Interviewer: Which surface of the target does this binder cover?

Designer: The target is a DUF2141 domain-containing protein from Alteromonadales, and the binder covers mainly two stretches of loop. One carries two tryptophans and an isoleucine, the other a leucine followed by threonine, glycine and proline. All structures and binding effects here come from prediction, not measurement.

Interviewer: The target sequence is: MQTNTVNAQSHSTPTFTVKVTNIDKDRGGNIMVMLFSQDGFPKVHSKALSIQTHKAESSELLFSFEQTLEEIAVKVLHDENEDTKVTKNWTGIWPKDGLGFTNQQKVTLTGPPNYKNSKVSKAQYQKGLFIAVVYP

The starting design, a 91-residue minibinder, is: SLEEEREAAAYQLGNMRELFRLGKELYERARAGEATLKSYRDALEGLELFKAFRRTAKKNGYLGKNAEEIRRKAKRFEEMAKEFKELVEAN

How do they meet?

Designer: Through the binder's first two helices. On helix 1, Tyr11 and Gln12 face the target's loop around Leu109, while Asn15, Glu18, Leu19, Leu22 and Leu26 run along its Ile93, Thr91 and Trp90. On helix 2, Asp42 and Glu45 make hydrogen bonds in the region of the target's Asn89 and Trp90, and Leu49, Ala52, Phe53 and Thr56 cover its Ile93, Trp94 and Leu109. Each trial mutates the working design, meaning the best so far, and is compared with it.

Interviewer: The first trial changes Leu26 to Tyr and Leu49 to Phe. Is that harmful or helpful to the complex?

Designer: Very harmful, in the prediction. Leu26 rests against the target's Trp90 and Leu49 against its Trp94, but with aromatic rings at both positions the binder has no reliable placement. The rings may be too bulky, though neither mutation can be blamed individually.

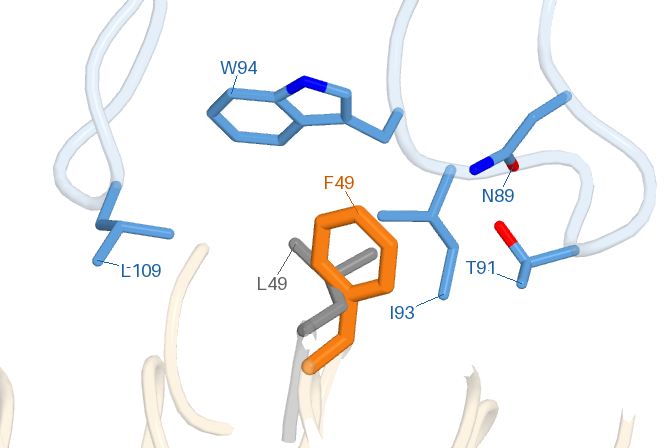
Leu49 to Phe near the target's Ile93, Trp94 and Leu109, with the old side chain gray, the new one orange and target residues blue. Here and below, any dashes link polar atoms that lie close in one sampled model; only those that persist from model to model count as bonds in the text.

Interviewer: How does a variant with Ala9 to Arg and Gly23 to Ser compare in affinity?

Designer: It is predicted to outperform the start, and becomes the working design. Position 9 has no lasting contact with the target either way, and position 23 only grazes the target's Trp90 in both forms. Elsewhere, the binder's Gln12 gains contact with the target's Thr110. Replacing a flexible glycine might steady helix 1, but the contacts at the mutated positions don't explain the gain.

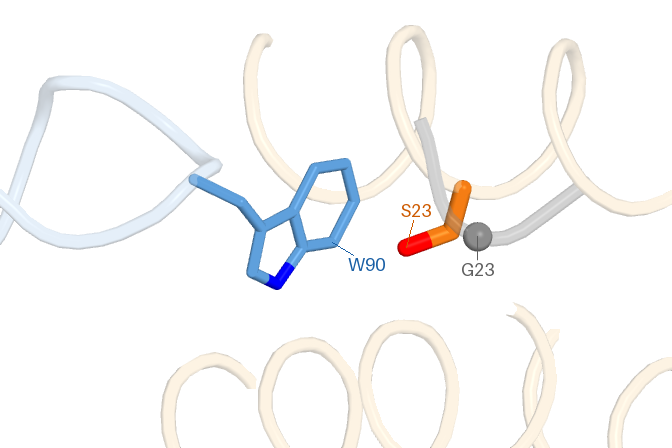
Gly23 to Ser beside the target's Trp90.

Interviewer: What is the expected effect of Glu45 to Phe?

Designer: It is expected to diminish binding sharply. Glu45 lies against the target's Asn89 and hydrogen-bonds to both it and Trp90. With phenylalanine, the complex can't be modelled with confidence. The ring cannot make those bonds, so I infer that this spot favors a polar partner, though bulk may also matter.

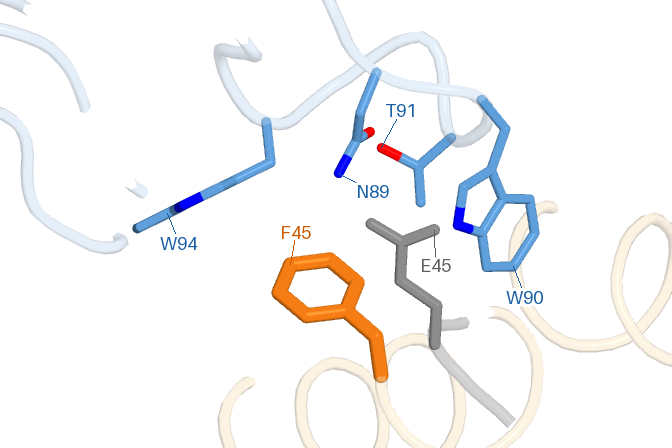
Glu45 to Phe among the target's Asn89, Trp90, Thr91 and Trp94.

Interviewer: Do Leu22 to Phe and Leu26 to Met damage the interface?

Designer: Yes, predicted binding suffers badly. Both leucines touch the target's Trp90, and Leu22 also reaches Thr91. The variant has no dependable bound arrangement. Both replacements are hydrophobic, so greasiness alone seems insufficient here, but their effects can't be separated.

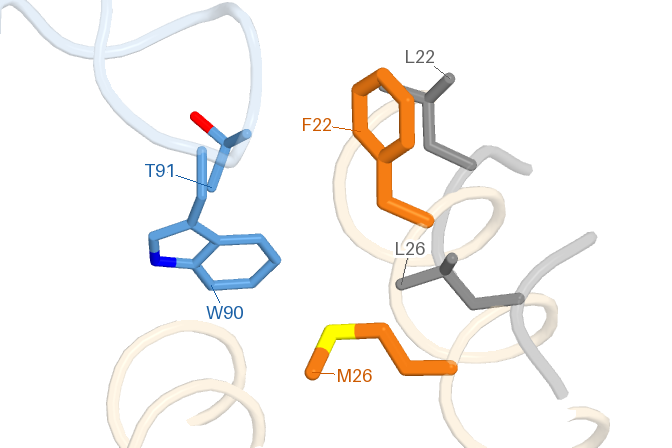
Leu22 to Phe and Leu26 to Met next to the target's Trp90 and Thr91.

Interviewer: Do Leu19 to Ile and Ala43 to Val make this a weaker binder?

Designer: No, a stronger one by prediction, and both join the working design. Leu19 touches the target's Thr91 and Ile93, whereas Ile19 keeps only Ile93. Ala43 has no regular contact, and Val43 just brushes the target's Trp90. The binder's Glu45 also loses its hydrogen bond to Trp90. The branched side chains may fit better, but the contacts offer no clear reason, and the credit belongs to the pair.

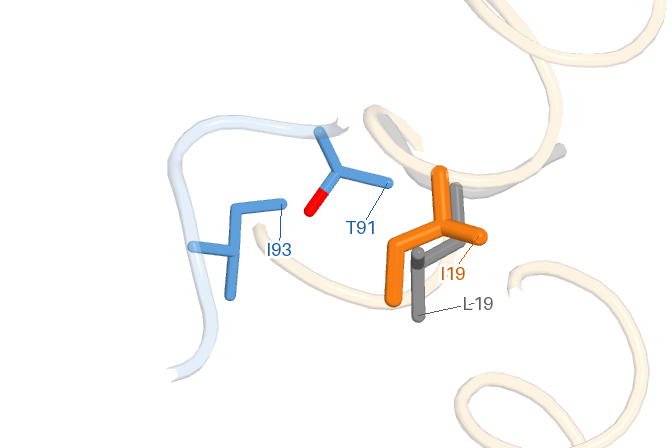
Leu19 to Ile beside the target's Thr91 and Ile93.

Interviewer: Does Leu49 to Gln hurt binding?

Designer: Yes, it is predicted to hurt. Glutamine still lies against the target's Trp94, as leucine does, so the difference is probably chemical. A polar amide is costly to remove from water, and is a poorer cover for a tryptophan ring than leucine's hydrocarbon.

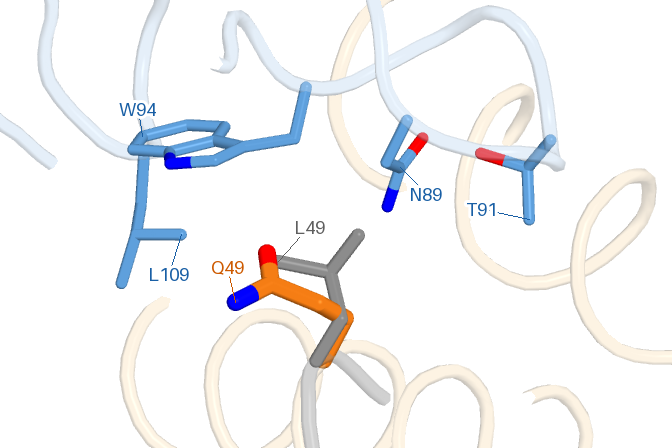
Leu49 to Gln near the target's Trp94 and Leu109.

Interviewer: Is Leu22 to Met harmful or helpful?

Designer: Strongly harmful, as modelled in this design. Methionine keeps leucine's contacts with the target's Trp90 and Thr91, but the binder's Glu45 no longer nestles against the target's Asn89. That might reflect a small shift in the interface, although it hardly explains so large a drop.

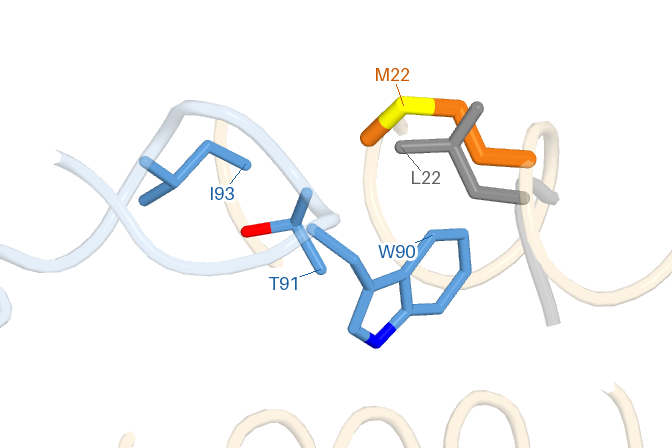
Leu22 to Met beside the target's Trp90, Thr91 and Ile93.

Interviewer: How does Lys51 to Arg compare with the working design?

Designer: Its predicted affinity matches closely, and Lys51 stays. Neither side chain on helix 2 maintains contact with the target, and both are positively charged, so little change is understandable.

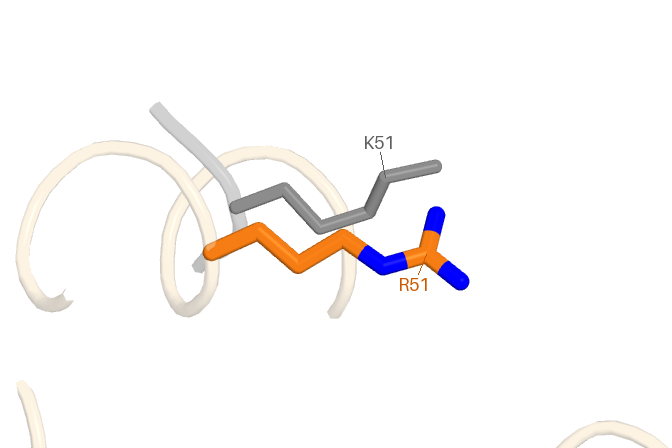
Lys51 to Arg, with no target residue close enough to be drawn.

Interviewer: What should I expect from Tyr11 to Phe with Phe53 to Gln?

Designer: A large loss in predicted binding. Phe11 retains tyrosine's contacts with the target's Leu109, Thr110 and Gly111. Phe53, however, spans the target's Ile93, Trp94 and Leu109, and glutamine reaches only Leu109. The binder's Ala52 also comes away from Leu109, and Glu45 sits less closely on Asn89. I suspect the loss of a hydrophobic bridge between the two loops, but the missing tyrosine hydroxyl could contribute.

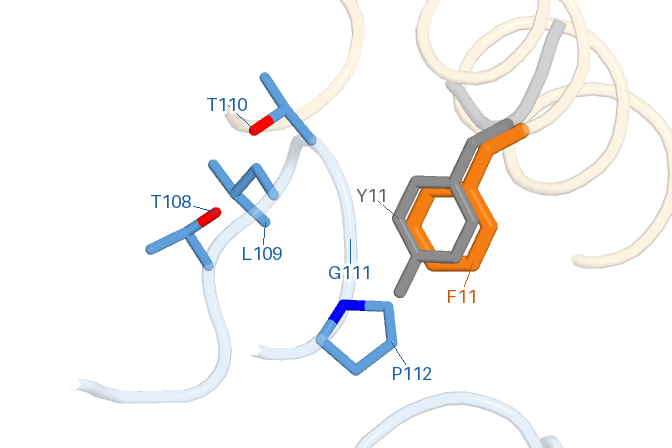
Tyr11 to Phe along the target's Leu109, Thr110, Gly111 and Pro112.

Interviewer: Would Glu45 to Val together with Phe53 to Met damage the interface?

Designer: Yes, binding likely suffers greatly, and the prediction gives no trustworthy placement. Valine cannot reproduce Glu45's hydrogen bond to the target's Asn89, and methionine lacks the flat ring that Phe53 lays on Ile93, Trp94 and Leu109. Either could be responsible, and the result agrees with the earlier trials at both positions.

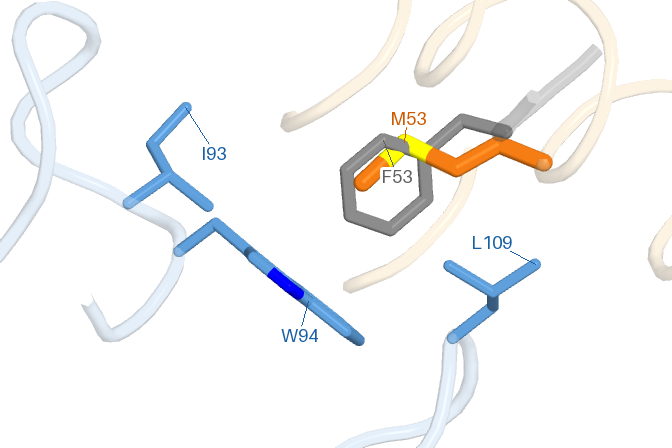
Phe53 to Met facing the target's Ile93, Trp94 and Leu109.

Interviewer: Is the binder weaker with Asn15 to Gln and Leu49 to Ile?

Designer: Yes, much weaker in the prediction. Asn15 touches the target's Ile93 and Leu49 its Trp94, while the variant's position on the target is uncertain. Both mutations look conservative, but glutamine is longer and isoleucine branches closer to the backbone. Shape may matter at either site.

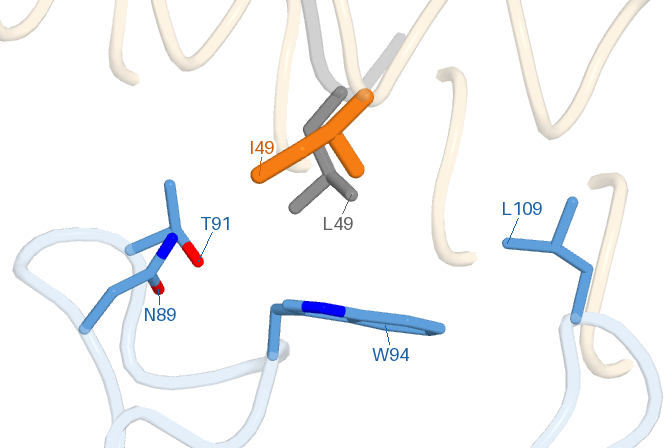
Leu49 to Ile near the target's Trp94 and Leu109.

Interviewer: Do Tyr11 to Ala and Glu18 to Asp hurt binding?

Designer: Yes, computed binding falls. Alanine gives up tyrosine's hold on the target's Leu109, Thr110 and Gly111, and the shorter aspartate only skims the Ile93 that Glu18 leans on. Both mutations withdraw surface from the interface, which plausibly explains their joint cost.

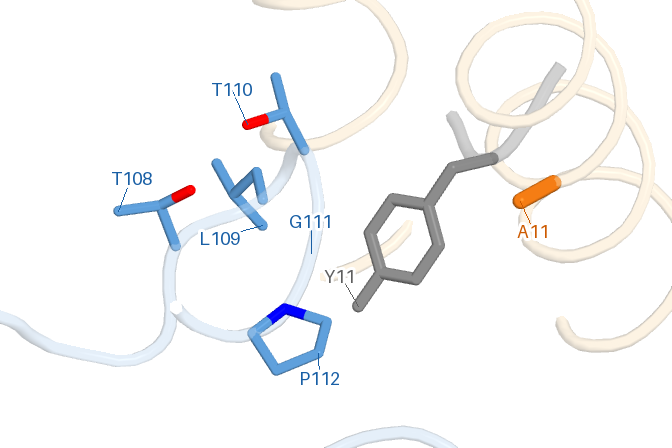
Tyr11 to Ala opposite the target's loop from Thr108 to Pro112.

Interviewer: Is Gln12 to Val harmful or helpful?

Designer: Helpful, according to the prediction, so Val12 enters the working design. Gln12 touches the target's Leu109 and Thr110 and hydrogen-bonds to the Leu109 backbone. Valine keeps only the Thr110 contact, and the binder's Phe53 loses touch with the target's Trp94. These losses don't explain an improvement. Perhaps a compact nonpolar group suits Thr110, and an exposed hydrogen bond gains little over bonding to water.

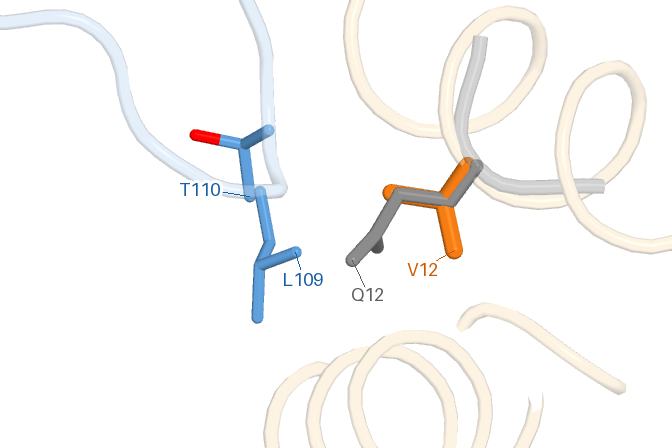
Gln12 to Val beside the target's Leu109 and Thr110.

Interviewer: How does Thr56 to His compare in affinity?

Designer: It is predicted to fall short of the working design. Thr56 touches the target's Leu109, and histidine reaches Thr110 as well. Meanwhile, the binder's Val12 loses its contact with Thr110. The larger ring may be displacing a better-suited neighbor.

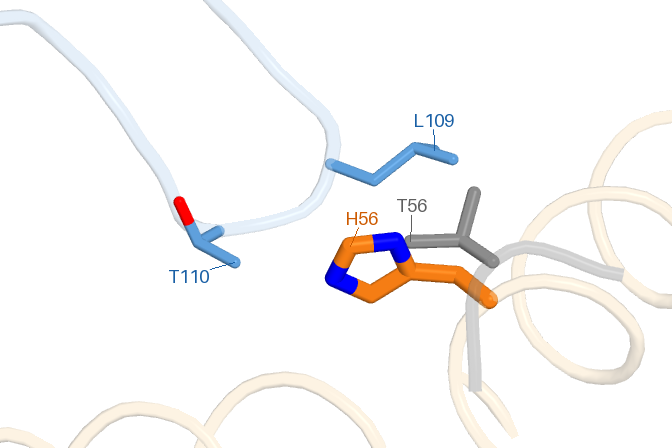
Thr56 to His next to the target's Leu109 and Thr110.

Interviewer: What is the expected effect of Ile19 to Ala with Gly46 to Asn?

Designer: Binding is expected to drop steeply. Alanine loses Ile19's contact with the target's Ile93. Asparagine presses against the target's Trp90, which Gly46 scarcely meets, while the binder's Asp42 loses its backbone hydrogen bond to Trp90 and Glu45 its close fit with Asn89. Glycine may leave room that the tryptophan needs, though the gap at position 19 could matter as much.

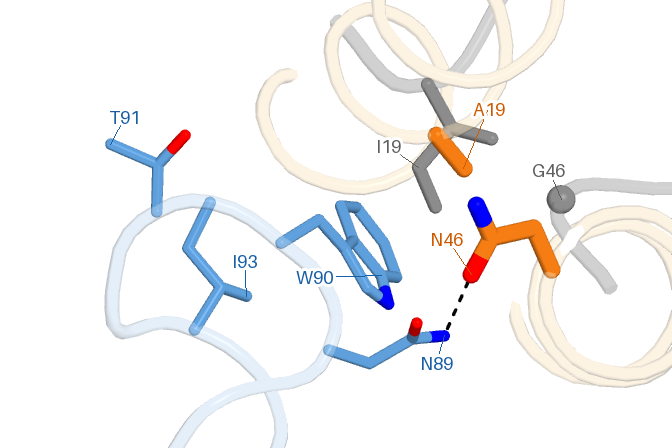
Gly46 to Asn and Ile19 to Ala near the target's Asn89, Trp90, Thr91 and Ile93.

Interviewer: Does Leu22 to Met damage the interface now that Val12 is present?

Designer: No, predicted binding holds about level, and Leu22 stays. Methionine again preserves the contacts with the target's Trp90 and Thr91, this time with no loss at the binder's Glu45. The same mutation fares far worse with Gln12, so its effect may depend on context or reflect variability in the predictions. Methionine isn't inherently unsuitable here, but it improves neither design.

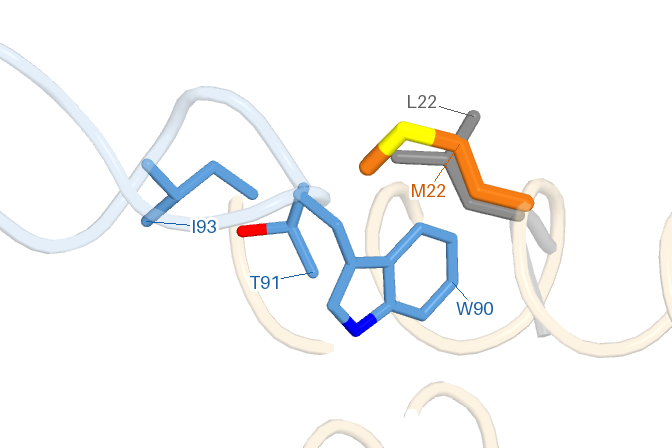
Leu22 to Met near the target's Trp90, Thr91 and Ile93.

Interviewer: Which design comes out best overall?

Designer: The one carrying Ala9 to Arg, Gln12 to Val, Leu19 to Ile, Gly23 to Ser and Ala43 to Val. It is predicted to bind far better than the start, with a confidently modelled interface in which Tyr11 also touches the target's Pro112.

Its sequence is: SLEEEREARAYVLGNMREIFRLSKELYERARAGEATLKSYRDVLEGLELFKAFRRTAKKNGYLGKNAEEIRRKAKRFEEMAKEFKELVEAN

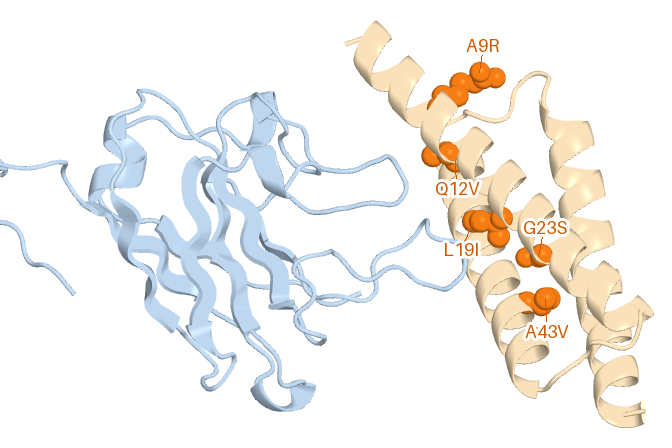
The whole final complex, with the target pale blue, the binder pale orange and the side chains that differ from the start as orange spheres.

Interviewer: So what does this target want from a binder?

Designer: The predictions favor well-fitted hydrophobic cover for its loops. That means the binder's Leu22 and Leu26 on the target's Trp90, Ile19 on Ile93, Leu49 on Trp94, and the Phe53 ring joining Ile93 to Leu109. Along the target's Leu109 loop, they favor aromatic Tyr11, compact Val12, and small Ala52 and Thr56. The binder's Asn15 and Glu18 line the target's Ile93.

They also favor a polar anchor, with the binder's Glu45 hydrogen-bonded to the target's Asn89, the Asp42 backbone bonded to Trp90, and Gly46 leaving space nearby.

Single mutations argue against phenylalanine at binder position 45, glutamine at 49 and histidine at 56. Paired mutations, less decisively, warn against enlarging the leucines, filling the space at 46, shrinking 11, 18 or 19, or removing the ring at 53. Throughout, the predictions seem to reward fit and chemistry more than added contact.